Engineer: The target is the putative phosphotransferase enzyme IIB component BB_0367 from Borreliaceae, possibly one domain of it: MADLEKINKIKVAEHIVECFGGIKNIKNIDKDLTRIKILVDSNSLVKRDDLTKNDNIIGTIKSNELTEVVINFEIIEDVYNKILYMMNEQKQ

The starting minibinder is: SNLGNLTVEDLLRLMERDLSKLKRELERAKREGKSKAEQQRIIDEGRRIAAWFMRLIERAAEAEAQ

Structure prediction before any mutation:
Amino acid sequence: MADLEKINKIKVAEHIVECFGGIKNIKNIDKDLTRIKILVDSNSLVKRDDLTKNDNIIGTIKSNELTEVVINFEIIEDVYNKILYMMNEQKQ
Amino acid sequence: SNLGNLTVEDLLRLMERDLSKLKRELERAKREGKSKAEQQRIIDEGRRIAAWFMRLIERAAEAEAQ
């Protein structure tokens, strides 16, 4: 049970990164209570329709060049931190 | 009583207001030692409220794009 919850949050973060075209396509992330806001290099790599295929992603909002991902407030901090960790790990 | 005329921004503010209340309720339940089941009910309610608002937001966004 605890392992499944940990894996679930990691899978959510990985799913978001994949739908945004991979970690190298992500320039910056920010968050509030319920939304992760992602700035990308190339919008053409973003698979918005695939995002809600994960049950923990409630919806998306397109705002100019940003795509915002609406996530349950209970897990959003952990998901955000895992994406940030992945971004830092890709630094060479 | 009809939320169909609100803008995307209005709906986002209402969603954040309602979810902020639930987050405070969850924090209180944790402090008071409420059961995991009671805590999960609050979390599930938050998911339901967010899903409901996202349907409204999607409709409002489509109307604004017209």
């Amino acid at each position: 049970m605890a392992d499944l919850e940990k894996i679930n949050k990691i899978k959510v973060a990985e799913h978001i990164v994949e739908c945004f075209g991979g970690i190298k396509n992500i320039k910056n992330i920010d968050k509030d209570l319920t939304r992760i806001k992602i700035l990308v290099d190339s919008n053409s790599l973003v698979k918005r329709d695939d995002l809600t295929k994960n049950d923990n992603i409630i919806g998306t909002i397109k705002s100019n060049e940003l795509t915002e991902v609406v996530i349950n407030f209970e897990i959003i901090e952990d998901v955000y931190n895992k994406i940030l960790y992945m971004m830092n790990e890709q630094k060479q | 009583s009809n939320l169909g005329n609100l803008t995307v921004e209005d709906l986002l503010r209402l969603m954040e207001r309602d979810l902020s209340k639930l987050k405070r309720e969850l924090e209180r339940a944790k402090r008071e030692g409420k059961s995991k089941a009671e805590q999960q009910r609050i979390i599930d309610e938050g998911r339901r409220i967010a899903a409901w608002f996202m349907r409204l937001i999607e409709r409002a966004a489509e109307a604004e794009a017209q």

Analyst: However plausible, all structures and binding effects here are computed, not measured.

Engineer: The first round is p.Arg47Met. The binder's arginine rests against target Asn72. What happens?

Analyst: It comes out far behind the starting design in the prediction, with no reliable placement on the target. Methionine is long but uncharged, so this spot may need arginine's polar tip.

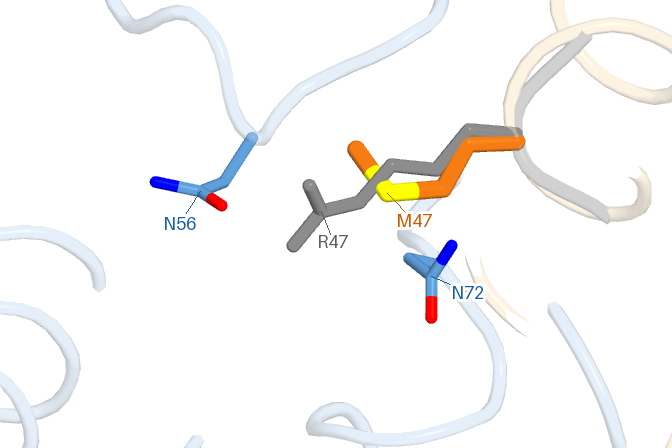
The p.Arg47Met variant overlaid on the earlier pose, with the old side chain gray, the new one orange, and target Asn56 and Asn72 blue. Throughout, dashed lines are the polar contacts of just the one model drawn; the text follows the consensus of the predictions, so the two can differ.

Engineer: What about p.Glu58Asp? That glutamate has no lasting target contact.

Analyst: This comes out ahead and becomes the baseline. The aspartate keeps the charge on a shorter side chain and just grazes target Thr60, too little to explain the gain.

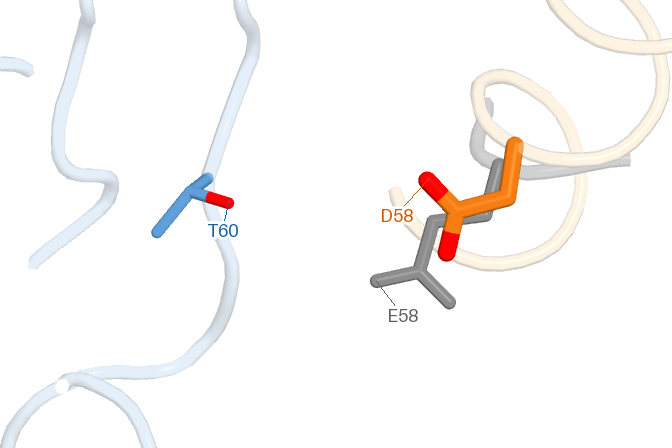
The p.Glu58Asp mutation beside target Thr60.

Engineer: Binder Glu16 forms a salt bridge with target Arg35 but lies near the like charge of target Asp32. How does p.Glu16Phe fare?

Analyst: It falls far behind, and the binding mode becomes uncertain. Losing the salt bridge and adding a bulky ring probably outweighs any relief from repulsion.

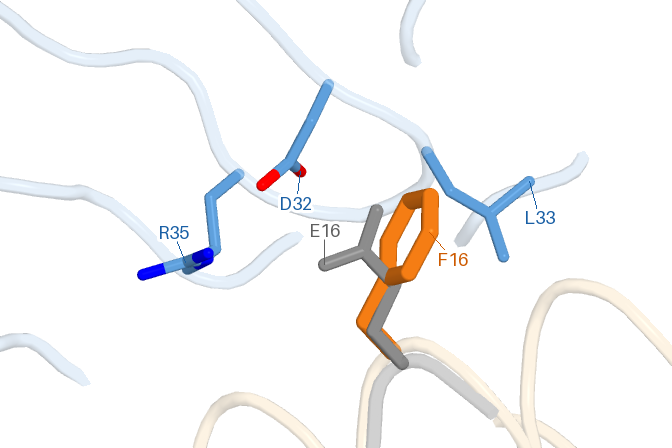
The p.Glu16Phe variant on the earlier pose, with target Asp32, Leu33 and Arg35.

Engineer: Take p.Glu16His/p.Leu22Tyr/p.Asp58Phe. The old residues respectively pair with target Arg35, lean on target Phe73 and brush target Thr60.

Analyst: The prediction puts it far behind, without a dependable pose. Removing binder Glu16 is again a suspect, but any of the three mutations could contribute.

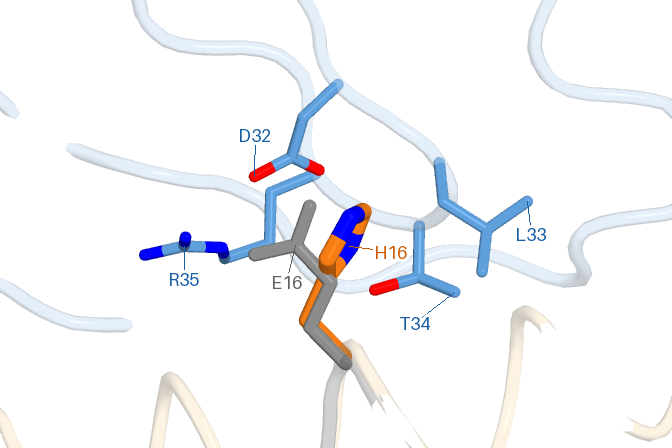
The p.Glu16His mutation overlaid on the earlier pose, near target Asp32, Leu33, Thr34 and Arg35.

Engineer: In the binder's second helix, Ile43 sits against target Glu74. What does p.Ile43His do?

Analyst: It comes out behind. Histidine keeps that contact and hydrogen-bonds to target Asn72 and Glu74, while binder Lys30 gains a salt bridge to the same glutamate. The new bonds may not repay the cost of stripping water from polar groups.

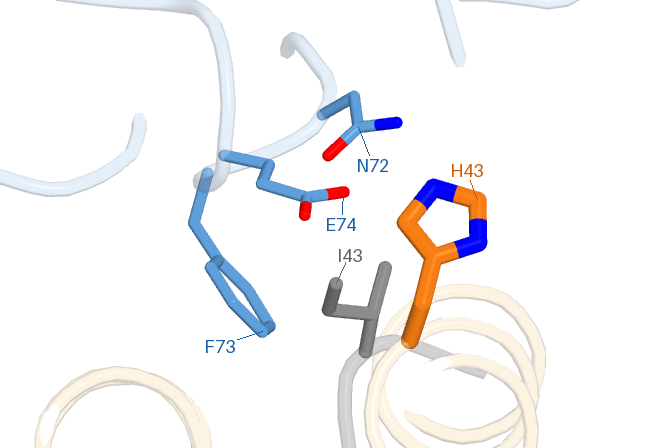
The p.Ile43His mutation with target Asn72, Phe73 and Glu74.

Engineer: And p.Gly4Ser/p.Glu38Val, in a loop and the second helix? Neither old residue steadily touches the target.

Analyst: The result is about level, so the baseline stays. Neither new residue engages the target, and the bridge from binder Lys30 to target Glu74 appears without evident benefit.

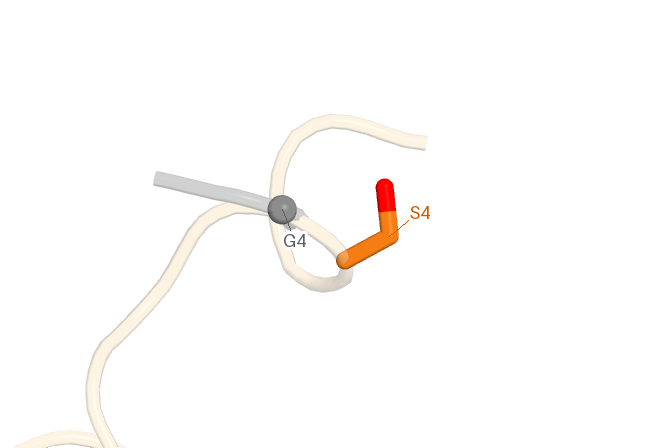
The p.Gly4Ser mutation, with no target residue close enough to draw.

Engineer: Binder Met54 covers target Gly59, Ile61 and Val70, and binder Ile57 grazes that same isoleucine. How about p.Met54Leu/p.Ile57Phe?

Analyst: The pair lands behind in the prediction. Leucine keeps those contacts and adds target Ile58, and phenylalanine lies against target Ile61. The first helix gains contacts too, although binder Leu19 loses target Phe73. Flexible methionine and the smaller isoleucine may fit this patch better, but their effects are not separated.

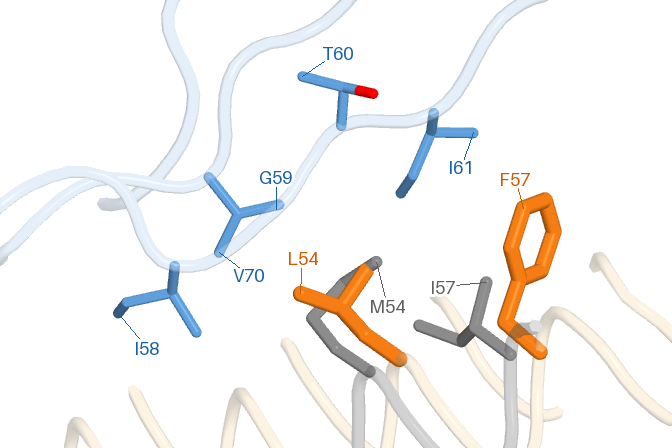
The p.Met54Leu/p.Ile57Phe pair with target Ile58, Gly59, Thr60, Ile61 and Val70.

Engineer: In the first helix, binder Leu19 meets target Thr34 and Phe73. What comes of p.Leu19Met?

Analyst: It roughly ties with the baseline and is not kept. Methionine retains both contacts and adds target Leu33, so these similarly sized hydrophobic residues seem interchangeable here.

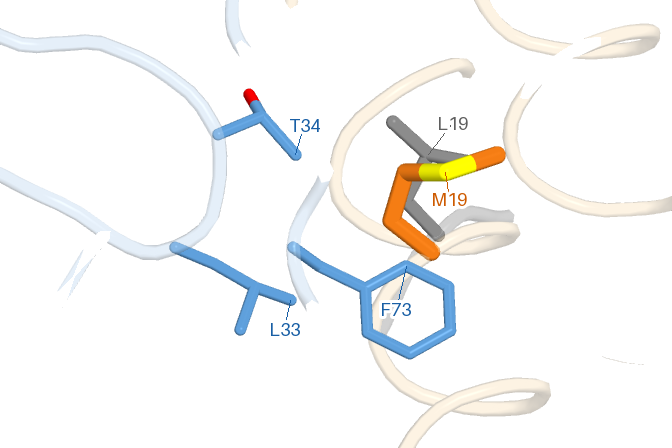
The p.Leu19Met mutation with target Leu33, Thr34 and Phe73.

Engineer: Consider p.Gly4Glu/p.Leu12Ile/p.Ser20Ala. The glycine has no stable contact, the leucine rests on target Arg35 and Ile61, and the serine skims target Leu33.

Analyst: Together they come out ahead, and all three enter the baseline. Their own contacts hardly change. Binder Ile57 settles against target Ile61 and binder Lys30 bridges to target Glu74, but both also happen with p.Ile43His, so the contacts leave the gain unexplained.

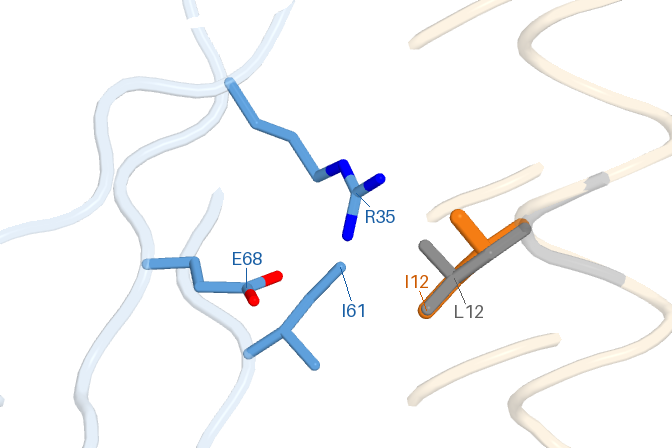
The p.Leu12Ile mutation with target Arg35, Ile61 and Glu68.

Engineer: What about p.Ala37Gly, at a second-helix position with no regular target partner?

Analyst: The prediction is essentially unchanged, and alanine stays. Glycine finds no partner either, and its usual cost to a helix does not show.

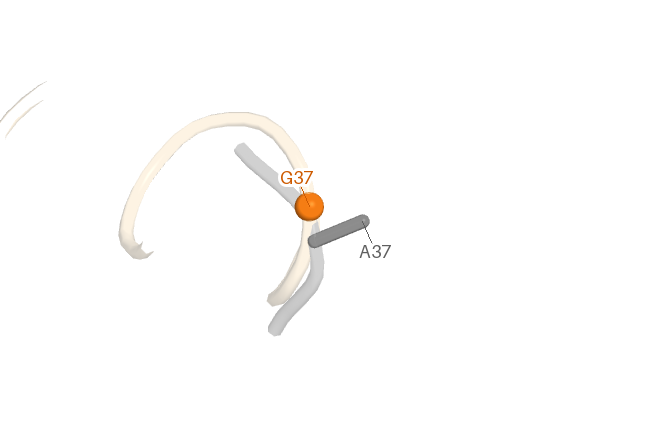
The p.Ala37Gly mutation, with no target residue in drawing range.

Engineer: Next is p.Leu19Ala/p.Glu38Ala. The leucine contacts target Thr34 and Phe73, while the glutamate has no steady partner.

Analyst: This pair comes out ahead and is carried forward. Binder Ala19 only brushes target Leu33, Thr34 and Phe73, and binder Ala38 stays off the interface. However, binder Met15 now reaches target Val70, and binder Glu16 meets target Asp32 and hydrogen-bonds to the backbone of target Leu33. A smaller residue at 19 may let its neighbors settle closer, though this round alone cannot assign credit.

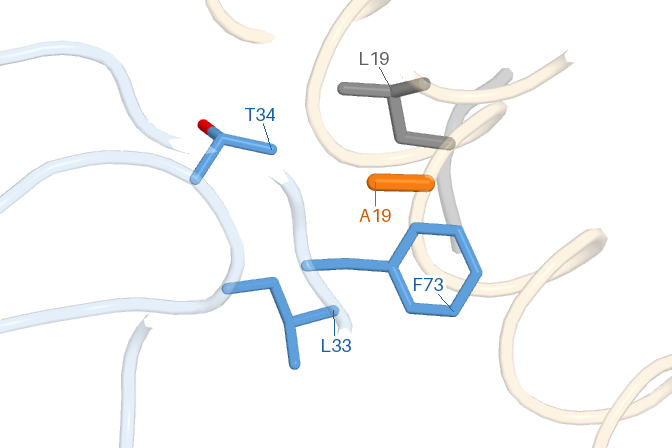
The p.Leu19Ala mutation with target Leu33, Thr34 and Phe73.

Engineer: How does p.Gln40Leu/p.Ala51Asn do? The glutamine makes no persistent contact, and the alanine lightly touches target Ile58.

Analyst: It ends up far behind, with no trustworthy pose. A larger polar residue may fit poorly beside that hydrophobic isoleucine, but the new leucine could also be responsible.

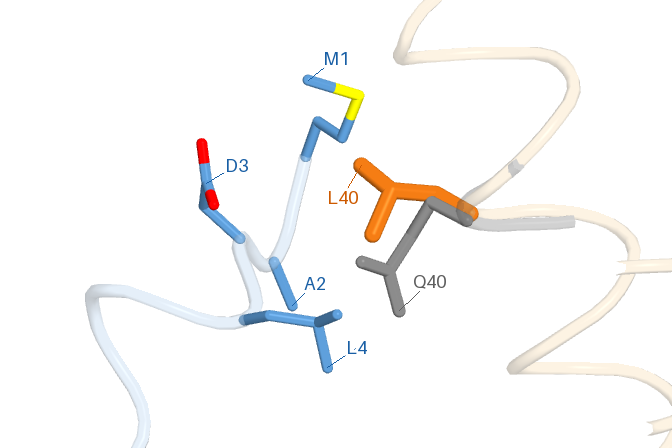
The p.Gln40Leu mutation on the earlier pose, with target Met1, Ala2, Asp3 and Leu4.

Engineer: And p.Ala19Leu/p.Asp58Arg? The alanine skims target Leu33, Thr34 and Phe73, and the aspartate skims target Thr60.

Analyst: That is far behind the baseline. Leucine again presses on target Thr34 and Phe73, while arginine finds no steady partner. Binder Met15 and Glu16 lose their recently gained contacts, which suggests crowding at 19, though the charge reversal may also matter.

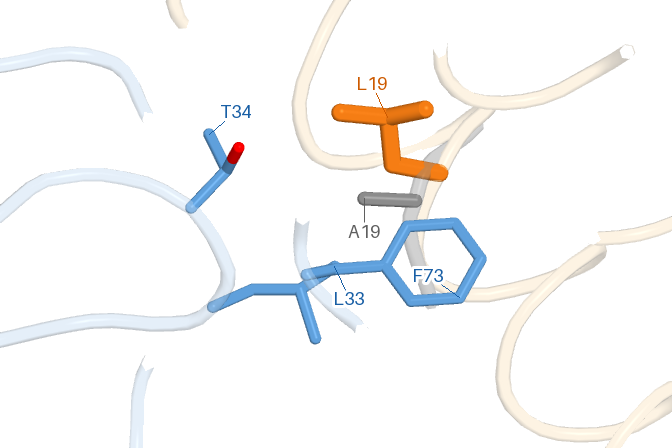
The p.Ala19Leu mutation with target Leu33, Thr34 and Phe73.

Engineer: Now take p.Ala19Leu/p.Lys23Gly. The alanine has those same light contacts, and the lysine lies along target Phe73.

Analyst: In the prediction it drops far behind. Leucine contacts only target Thr34, glycine has no lasting contact, and binder Glu16 loses its hydrogen bonds to the backbone of target Leu33 and Thr34. Added bulk at 19 and lost cover for the aromatic ring could both hurt.

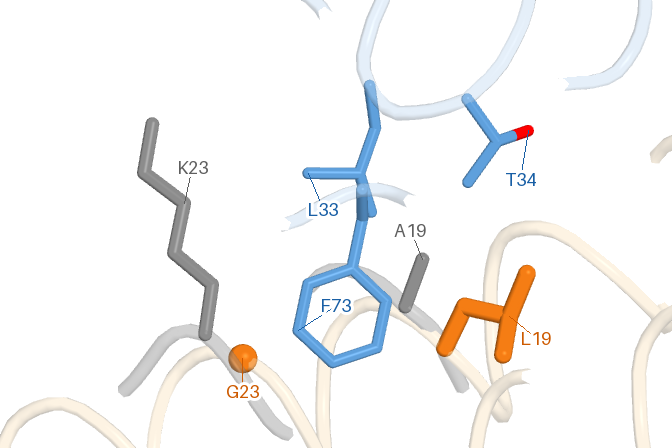
The p.Ala19Leu/p.Lys23Gly pair with target Leu33, Thr34 and Phe73.

Engineer: What of p.Glu9Pro/p.Ala63Ile, one in each helix? Neither old residue has a consistent target contact.

Analyst: They come out ahead and join the baseline. Neither new residue engages the target, though binder Met15 gains contact with target Arg35. Proline can suit the start of a helix and might steady this one, but the cause is unresolved.

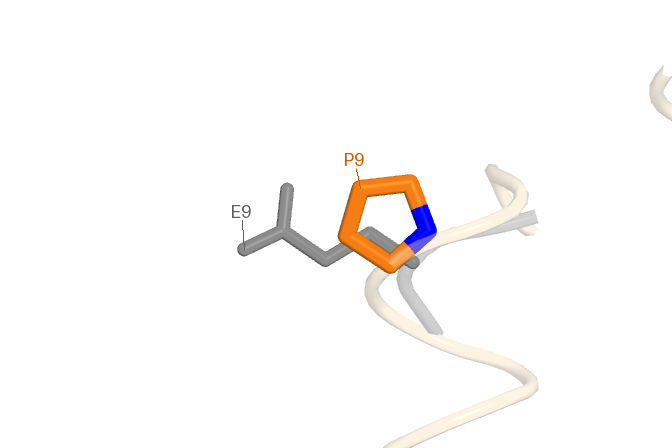
The p.Glu9Pro mutation, with no target residue near enough to show.

Engineer: Then comes p.Ile12Val/p.Lys23Met/p.Gly46Asp. The isoleucine contacts target Arg35 and Ile61, the lysine meets target Phe73, and the glycine grazes target Asn72 and Phe73.

Analyst: The trio comes out far behind. Valine loses target Ile61, methionine touches target Leu33 and Phe73, and aspartate presses against that same ring. Binder Met15 and Glu16 also lose contacts. Shorter reach at 12 or a charge against the ring could explain it.

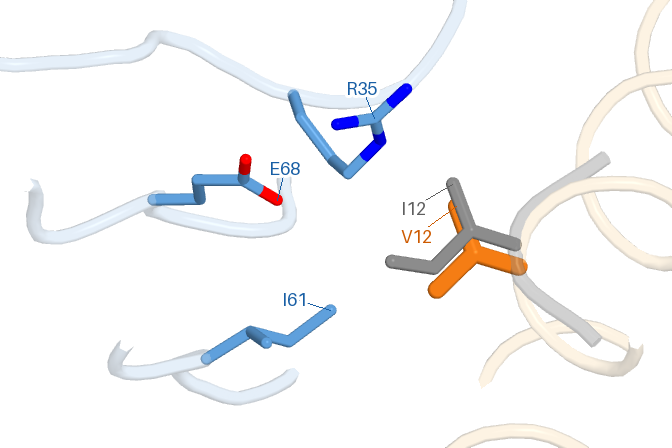
The p.Ile12Val mutation with target Arg35, Ile61 and Glu68.

Engineer: What does p.Ala19Leu do alone, replacing alanine's light touch on target Leu33, Thr34 and Phe73?

Analyst: It falls far behind, which isolates the value of alanine here. Leucine sits against target Thr34 and Phe73, and binder Lys23 gains target Leu33. But binder Met15 loses target Arg35 and Val70, and binder Glu16 loses its bond to the backbone of target Leu33. The larger side chain probably props the helix away from that loop.

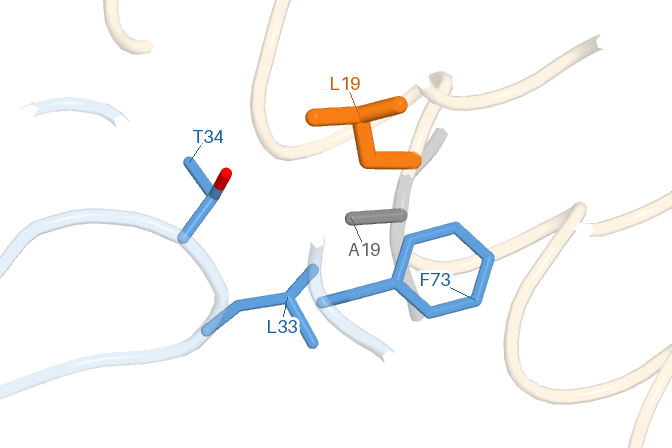
The p.Ala19Leu mutation beside target Leu33, Thr34 and Phe73.

Engineer: And p.Ala19Leu/p.Glu62Ala? The alanine brushes the same three target residues, and the glutamate has no stable contact.

Analyst: This comes out behind, though by less than leucine alone. Leucine's contacts and the losses at binder Met15 and Glu16 recur, while binder Arg47 gains target Asn72. Binder Ala62 may soften the penalty indirectly, since it has no steady partner itself.

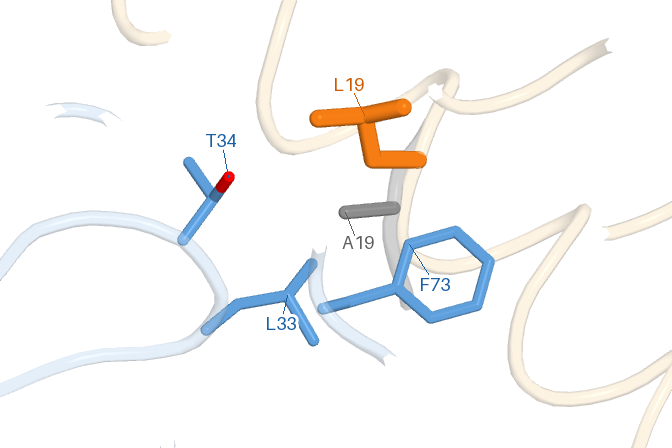
The p.Ala19Leu mutation near target Leu33, Thr34 and Phe73.

Engineer: Binder Leu26, in the first helix, rests on target Phe73. How does p.Leu26Val fare?

Analyst: The prediction places it far behind, with no convincing docked arrangement. Valine is shorter and less suited to helices, so it may miss the ring or unsettle the binder.

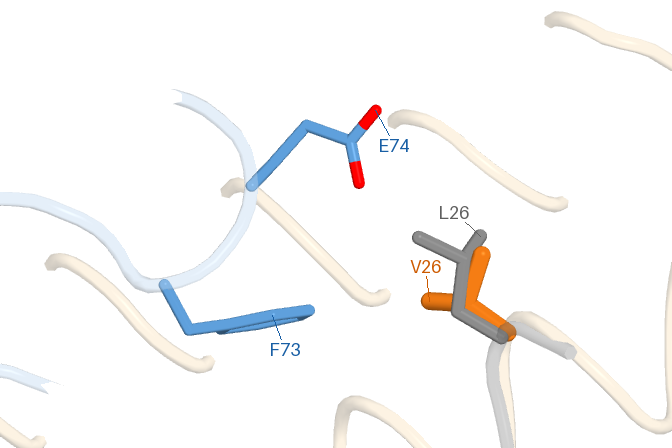
The p.Leu26Val variant on the earlier pose, with target Phe73 and Glu74.

Engineer: Which design is best overall?

Analyst: The baseline carrying p.Gly4Glu/p.Glu9Pro/p.Leu12Ile/p.Leu19Ala/p.Ser20Ala/p.Glu38Ala/p.Glu58Asp/p.Ala63Ile comes out far ahead of the start in the prediction, with a confidently modelled interface: SNLENLTVPDLIRLMERDAAKLKRELERAKREGKSKAAQQRIIDEGRRIAAWFMRLIDRAAEIEAQ

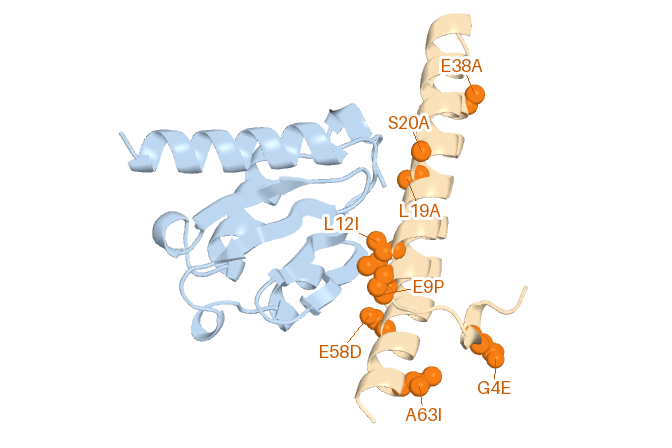
The whole final complex, with the target pale blue, the binder pale orange and side chains that differ from the start as orange spheres.

Engineer: So what does this target want from a binder?

Analyst: The predictions favor glutamate at binder position 16, pairing with target Arg35 and hydrogen-bonding to target Leu33 and Thr34, with a small alanine at binder position 19 apparently giving it room. Target Phe73 is covered by binder Leu22, Lys23 and Leu26. Hydrophobic binder residues Ile12, Met15, Ala50, Met54 and Ile57 cover the strand surface around target Ile58, Ile61 and Val70. Single mutations also favor binder Ile43 over histidine, Arg47 over methionine and Asp58 over glutamate.

In the binder, they argue against phenylalanine at 16, bulk at 19 and valine at 26. Larger polar residues at 46 and 51 are suspect too, though only from combined mutations. Extra contacts alone are a poor guide to predicted binding, and a small residue that lets its neighbors reach the target can be worth more.